Q: A tyrosine on one strand of the target meets both a strand and a helix of this 94-residue minibinder. The target is RPABC3, a subunit shared by eukaryotic RNA polymerases I, II and III.

Target sequence: MGDTLLFEDIFTISQLDPDGKKFDKVSRIVAHSEQFDMDVLLDVNIDIYPLHKGEKFTLALASTLSLDGTMDDGTFDQSNRKSLADKYEYVMYGKVYKYADTESKGPPKVETYVSFGGLLMCLKGDPNNLNSLVLDQRVYLLMRKVG

Starting binder: GLIIFVAIVLNMKGGVVVLAVRIPLGKVDIPFMPKPVNINDEDAEEELREEKEEVRELILEYGALAPDDKEVVEEALEDLEESYNIALREIRRR

The two are predicted to dock like this:
């Protein structure tokens, strides 16, 4: 099985709605990752997926929901359809629309911007951890709470 | 010009939402969150279709305000169908 995940890490929410709440069904979260030292700013539909300061969640990005890497090419073993979405609690589908380098006092960092129908994600980190994301790529965002 | 993004949001514990967002005249805007569809409901497919039609009507309404941007409207309608089919597949898989 090749890599189905483009990115996965555990983030801890440090802030909710840092600039005030603009919509009653959406919160903007600010979170920091444990493994790759990343920052994320993410709009979430809290009407269906409530989040609170201090919570931890796994954030994953994937290009497909297929777990077994099986291509839909007419092979007989298509009956074993499990979805990556089954391992998570919250899924959005969107598109990478912008890369930006940051001014840096140390190692360079990049900002990758993804839009999920206007719910924004900005993922900032080491370019080596984000180089699988290319402009105009369609991606799935997948979340589940930890603990 | 007119920019319209369409996507879906899934809550695997009980909700599917078809989301439409527009960016008219270069401004970013998050104006619309349709009613969530519970994928476990007996009528989930009909509810999803109803929400898709509501989003379709919104796209067409804003498209009428920008007649020079027909290609943007057509692309948004295609994105809506793609998002709808993804959500429908998840409903049917359950």
């Amino acid at each position: 099985m090749g890599d189905t995940l483009l990115f996965e890490d555990i983030f801890t929410i440090s802030q909710l709605d840092p600039d005030g709440k603009k919509f009653d069904k959406v919160s903007r979260i600010v979170a920091h990752s444990e493994q790759f030292d990343m920052d994320v700013l993410l709009d979430v539909n809290i009407d269906i997926y409530p989040l609170h300061k201090g919570e931890k969640f796994t954030l994953a990005l994937a290009s497909t929901l297929s777990l077994d890497g099986t291509m839909d090419d007419g092979t007989f073993d298509q009956s074993n359809r499990k979805s990556l979405a089954d391992k998570y609690e919250y899924v959005m589908y969107g598109k990478v629309y912008k890369y930006a380098d940051t001014e840096s006092k140390g190692p360079p960092k990049v900002e990758t911007y993804v839009s999920f129908g206007g719910l924004l994600m900005c993922l900032k980190g080491d370019p080596n951890n984000l180089n699988s994301l290319v402009l105009d790529q369609r991606v799935y965002l997948l979340m589940r709470k930890v603990g | 010009g007119l920019i319209i993004f369409v996507a879906i949001v899934l809550n695997m514990k009980g909700g599917v939402v078809v989301l439409a967002v527009r960016i008219p005249l270069g401004k970013v805007d998050i104006p619309f969150m349709p009613k969530p569809v519970n994928i476990n409901d007996e009528d989930a497919e009909e509810e999803l279709r109803e929400e898709k039609e509501e989003v379709r009507e919104l796209i067409l309404e804003y498209g009428a305000l920008a007649p020079d941007d027909k290609e943007v409207v057509e692309e948004a309608l295609e994105d809506l169908e793609e998002s709808y089919n993804i959500a429908l597949r998840e409903i049917r898989r359950r």

How do the two fit together?

A: That tyrosine is the target's Tyr93. The binder's first strand pairs with the backbone there, its second helix lies over the ring, and its third strand reaches the target's Phe23. All structures and binding outcomes here are predictions, with no experimental measurements behind them.

Q: The first round is p.Glu90Asp, in the second helix, where the glutamate sits near the target's negatively charged Asp86. Would this substitution hurt binding?

A: No, it likely has no real effect, and the start remains the best design so far. The aspartate makes no steady contact, while binder Arg89 gains a salt bridge to target Asp72. Shortening this acid brings no predicted benefit.

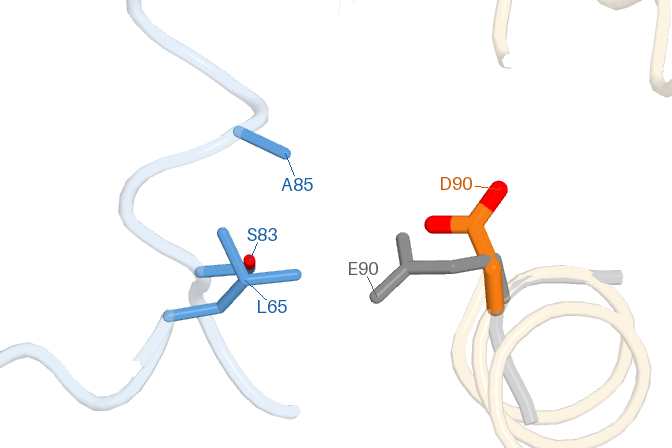
The p.Glu90Asp site, with the old side chain in gray, the new one in orange, and target Leu65, Ser83 and Ala85 in blue. Throughout, dashed lines are the polar contacts of just the one model drawn; some don't hold up in repeat predictions, and the text doesn't count them.

Q: Binder Ile30, in the third strand, rests against target Phe23. Does p.Ile30Val bring stronger binding?

A: No, predicted binding matches the start, so isoleucine stays. Valine still touches the ring, suggesting that the extra methyl group of isoleucine contributes little.

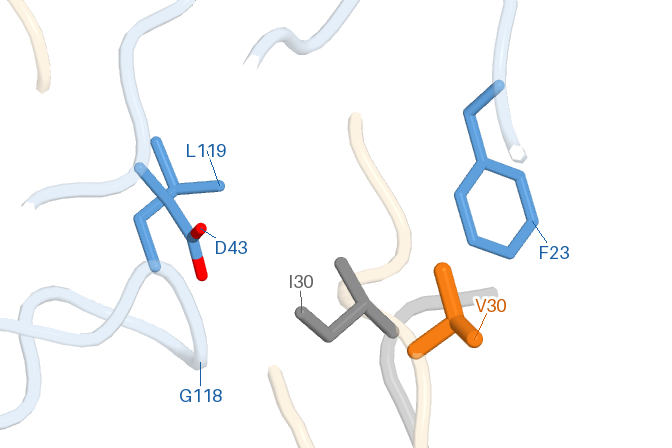
The p.Ile30Val site with target Phe23, Gly118 and Leu119.

Q: Next door, binder Pro31 only grazes target Phe23. Does p.Pro31Leu improve the fit?

A: Yes, predicted binding improves, and this becomes the best design so far. Leucine packs against Phe23, and binder Asp29 now touches that ring too and forms a salt bridge with target Lys22, although binder Arg22 also comes near that lysine. The longer hydrophobic side chain probably covers the ring better, and removing proline may let the strand adjust.

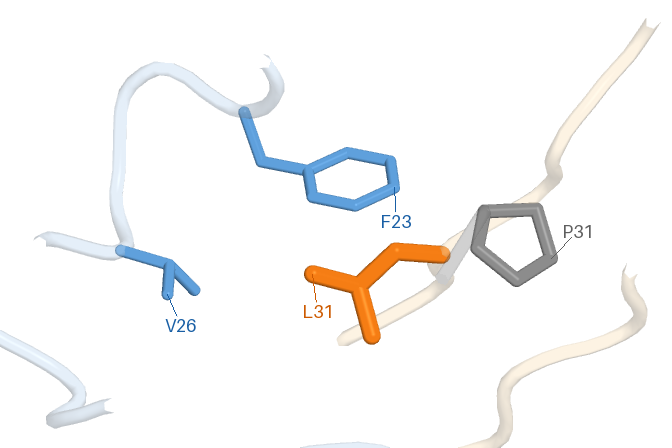
The p.Pro31Leu site with target Phe23 and Val26.

Q: With that leucine lying on target Phe23, would p.Leu31Val hurt how the binder sticks?

A: Yes, it's predicted to hurt, so leucine stays. Valine still contacts the ring, but binder Asp29 loses its salt bridge and binder Met33 leaves target Asn45. A shorter side chain may reach the ring only at its neighbours' expense.

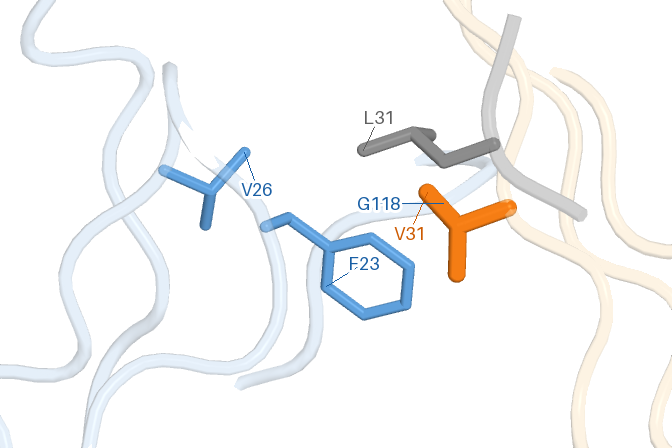
The p.Leu31Val site with target Phe23, Val26 and Gly118.

Q: Does p.Leu31Asp, replacing the same contact, give stronger binding than the best design so far?

A: No, computed binding weakens, and leucine is kept. Aspartate gives up target Phe23 and merely brushes target Asp24 and Lys25, and the salt bridge from binder Asp29 is again lost. A short, charged group is probably a poor partner for an aromatic surface.

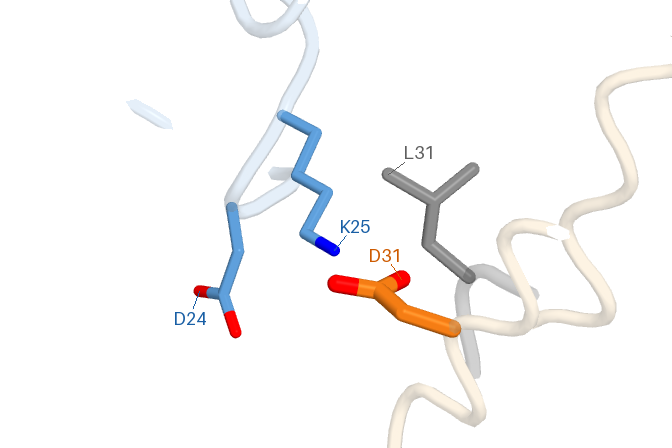
The p.Leu31Asp site with target Asp24 and Lys25, the old binder laid onto the new pose.

Q: This round combines p.Ile8Leu and p.Leu10Met in the first strand. Binder Ile8 makes a backbone hydrogen bond with target Tyr93, while binder Leu10 both pairs with and leans on target Val91. Do they improve complementarity?

A: Yes, modelled binding improves greatly, and both are carried forward. Leu8 now packs against the tyrosine, though without the backbone bond, and Met10 keeps both kinds of contact with the valine. Binder Glu90 also gains a hydrogen bond to target Ser83. The new shapes may sit better along the paired strands, but neither substitution can be credited alone.

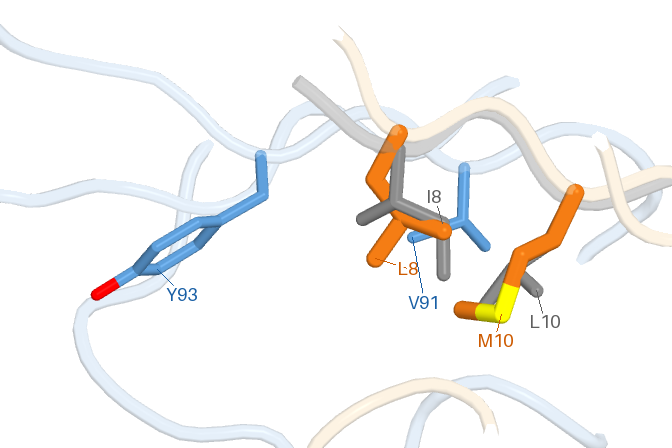
The p.Ile8Leu and p.Leu10Met sites with target Val91 and Tyr93.

Q: In the same strand, binder Ala7 sits against target Gly117. Would p.Ala7Gly hurt binding?

A: No, it's actually expected to help, and it joins the best design so far. Glycine itself scarcely touches the target, but binder Leu8 now makes the backbone bond to target Tyr93, and binder Phe5 gains contacts with target Tyr97 and Ser115. Some packing on target Ile48 and Glu89 is lost. Removing the methyl group plausibly lets this part of the strand settle closer.

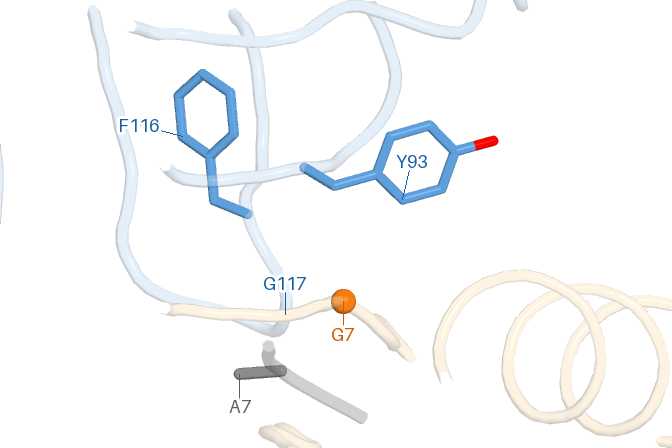
The p.Ala7Gly site with target Tyr93, Phe116 and Gly117.

Q: Binder Ala20, in the second strand, also meets target Gly117. Does p.Ala20Val strengthen binding?

A: No, the prediction is about level, so alanine stays. Valine keeps that contact, and binder Leu31 picks up target Leu119. There seems to be room for a slightly larger group, but no reward for it.

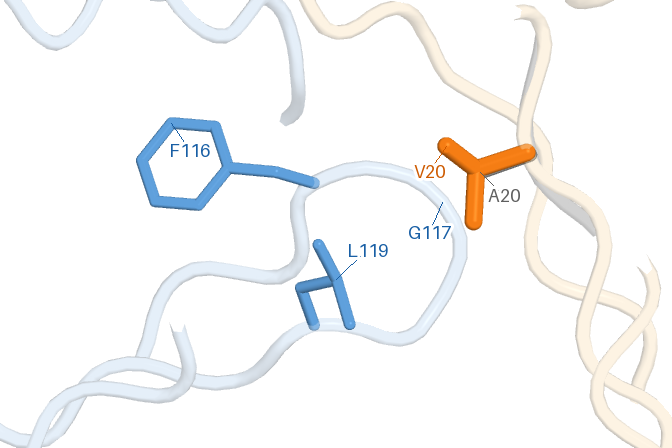
The p.Ala20Val site with target Phe116, Gly117 and Leu119.

Q: Does p.Ala20Arg, at the same spot on target Gly117, make the surfaces fit better?

A: No, predicted binding worsens, and alanine is retained. Arginine hydrogen-bonds to target Asn45 and lies against Gly117 and Leu119, but binder Met33 loses Asn45 and binder Arg22 loses target Phe23. The bulky, charged side chain appears to gain its contacts by displacing others.

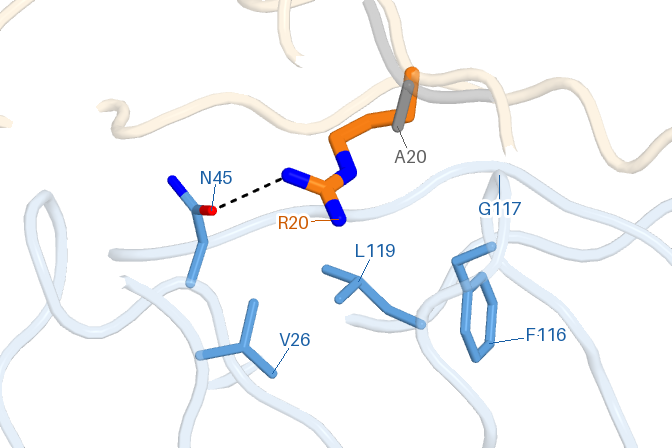
The p.Ala20Arg site with target Asn45, Gly117 and Leu119.

Q: Now p.Leu8Tyr comes with p.Leu19Phe. Binder Leu8 pairs with the backbone of target Tyr93, and binder Leu19, in the second strand, has no steady target contact. Would these hurt binding?

A: Yes, they're predicted to hurt badly, and neither is kept. Tyr8 holds the backbone bond and packs against the target's tyrosine, while Phe19 still makes no steady contact. Binder Met10 loses its packing on target Val91, binder Met33 leaves target Asn45, and binder Asp79 loses a salt bridge to target Lys95. The rings might crowd the interface or disturb the binder's own fold, but their effects cannot be separated.

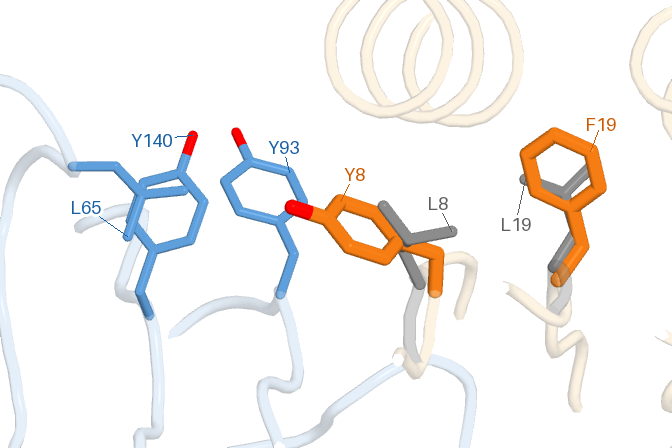
The p.Leu8Tyr and p.Leu19Phe sites with target Leu65, Tyr93 and Tyr140.

Q: In the second helix, binder Asp79 forms salt bridges with target Lys95 and Arg138. Does p.Asp79Tyr bring tighter binding?

A: No, computed binding matches the best design so far, which stands. Tyrosine packs against both residues and hydrogen-bonds to the arginine, which also gains a salt bridge from binder Glu78. These contacts may offset the lost charge pairs.

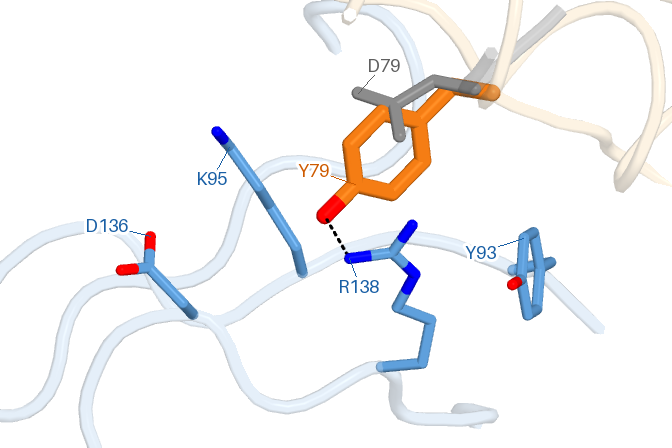
The p.Asp79Tyr site with target Tyr93, Lys95 and Arg138.

Q: Back at binder Leu31, on target Phe23, does p.Leu31Met improve complementarity?

A: No, predicted binding is essentially unchanged, and leucine stays. Methionine keeps the ring contact and adds target Gly118, while binder Met33 loses target Asn45. It seems to share the hydrophobic reach of leucine, which proline, valine and aspartate lack.

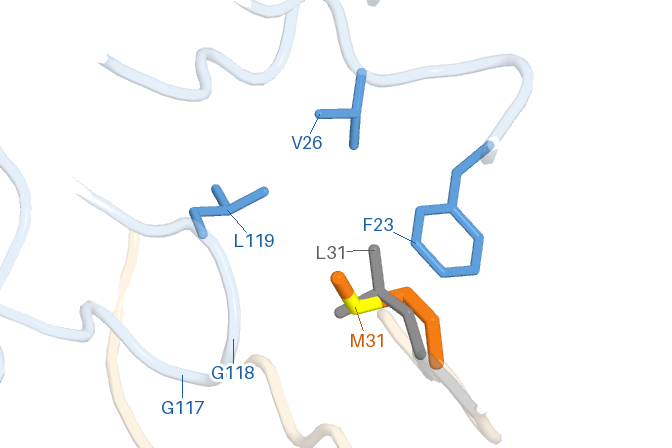
The p.Leu31Met site with target Phe23, Val26 and Gly118.

Q: Binder Glu75, in the second helix, makes a salt bridge with target Lys95 but lies near target Asp136. Would p.Glu75Asn weaken binding?

A: No, the prediction shows no real effect, and glutamate stays. Asparagine has no lasting contact with the target. Losing an attraction and a repulsion together may roughly cancel out.

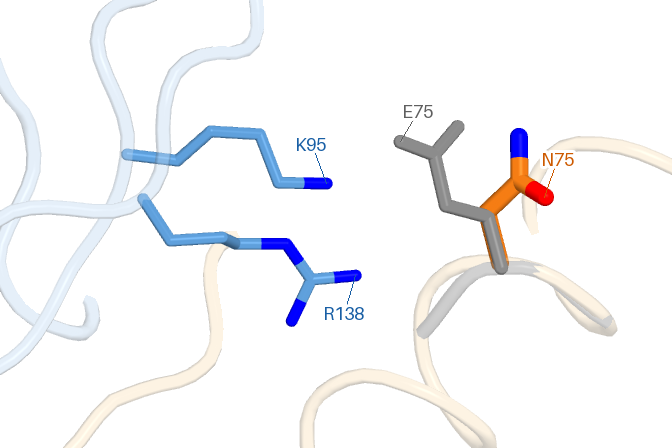
The p.Glu75Asn site with target Lys95 and Arg138.

Q: Does p.Glu75Gln, replacing the same acid between those charges, bind more strongly?

A: No, it is expected to bind about equally, so it is not adopted. Glutamine only skims target Lys95 and Arg138. Both neutral replacements suggest that this charge is dispensable.

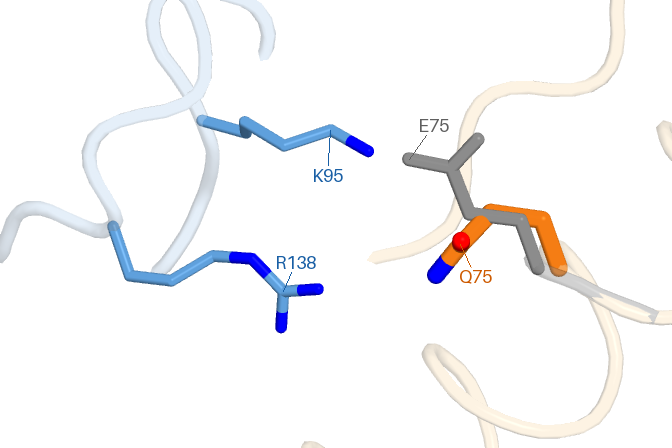
The p.Glu75Gln site with target Lys95 and Arg138.

Q: Near the end of that helix, binder Arg93 touches target Gln78, hydrogen-bonds to the backbone of target Arg81 and forms a salt bridge with target Asp86. Does p.Arg93Asn improve the interface?

A: No, modelled binding is about the same, and arginine remains. Asparagine gives up those contacts and just grazes target Asn80. Polar contacts at an interface's edge often add little because water competes for them, which may apply here.

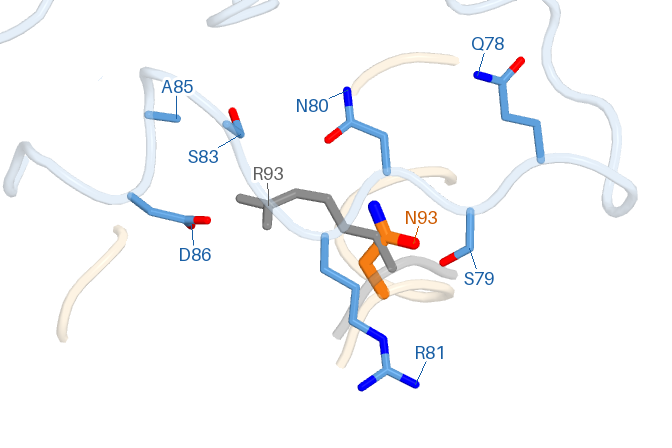
The p.Arg93Asn site with target Gln78, Asn80, Arg81 and Asp86.

Q: Returning to binder Asp79 and its salt bridges with target Lys95 and Arg138, would p.Asp79Lys hurt binding?

A: Yes, the predicted loss is large, so aspartate stays. Both bridges disappear, and the new lysine sits close to the target's Lys95. With no other contacts changing, repulsion between positive charges is the likely cause.

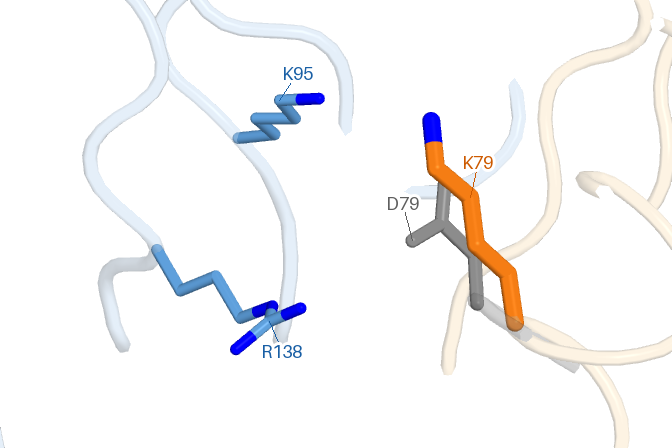
The p.Asp79Lys site with target Lys95 and Arg138.

Q: Does p.Asp79Pro, in place of the same bridging aspartate, give stronger binding?

A: No, predicted binding is comparable, and the best design so far stands. Proline hardly reaches target Arg138, and binder Glu75 also loses its bridge to target Lys95. The contacts don't explain why this costs so little, especially as proline often strains a helix. It does suggest that lysine's penalty comes from its added charge more than from the missing bridges.

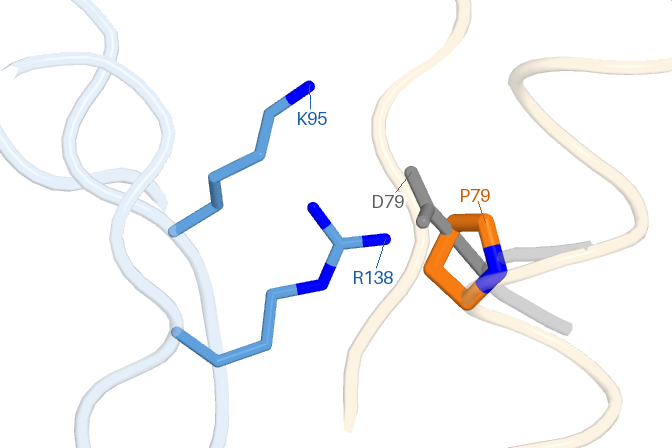
The p.Asp79Pro site with target Lys95 and Arg138.

Q: Which design comes out best overall?

A: The one carrying p.Ala7Gly, p.Ile8Leu, p.Leu10Met and p.Pro31Leu. It is predicted to bind far better than the start, and its interface is modelled with confidence.

Its sequence: GLIIFVGLVMNMKGGVVVLAVRIPLGKVDILFMPKPVNINDEDAEEELREEKEEVRELILEYGALAPDDKEVVEEALEDLEESYNIALREIRRR

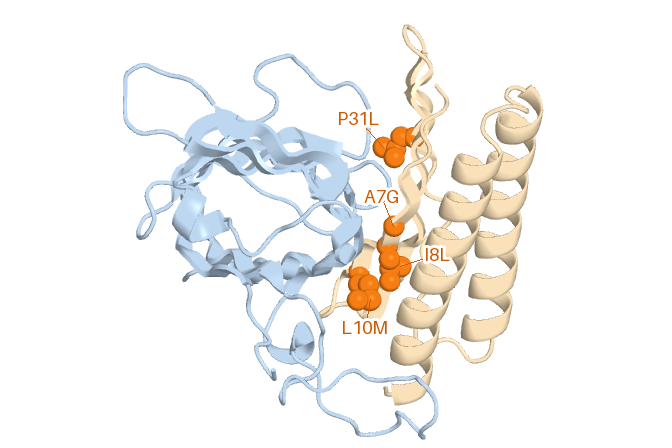
The whole final complex, with the target pale blue, the binder pale orange and the side chains that differ from the start as orange spheres.

Q: What does this target want from a binder?

A: The predictions favor a strand that pairs closely with the target's, through backbone bonds from binder Leu8, Met10 and Met12 to target Tyr93, Val91 and Glu89. On the binder, they favor glycine at 7, leucine at 8 together with methionine at 10, and leucine or methionine at 31 to cover target Phe23. Binder position 20 suits something small, such as alanine or valine. Binder Phe5, Val9 and Ile86 supply further packing, though no round varies them.

The second helix is more forgiving in these predictions, accepting the replacements tried at 75, 90 and 93, and tyrosine or proline at 79. They disfavor a positive charge at binder position 79, facing target Lys95 and Arg138, as well as arginine at binder position 20, a short or acidic residue at 31, and the combination of tyrosine at 8 with phenylalanine at 19.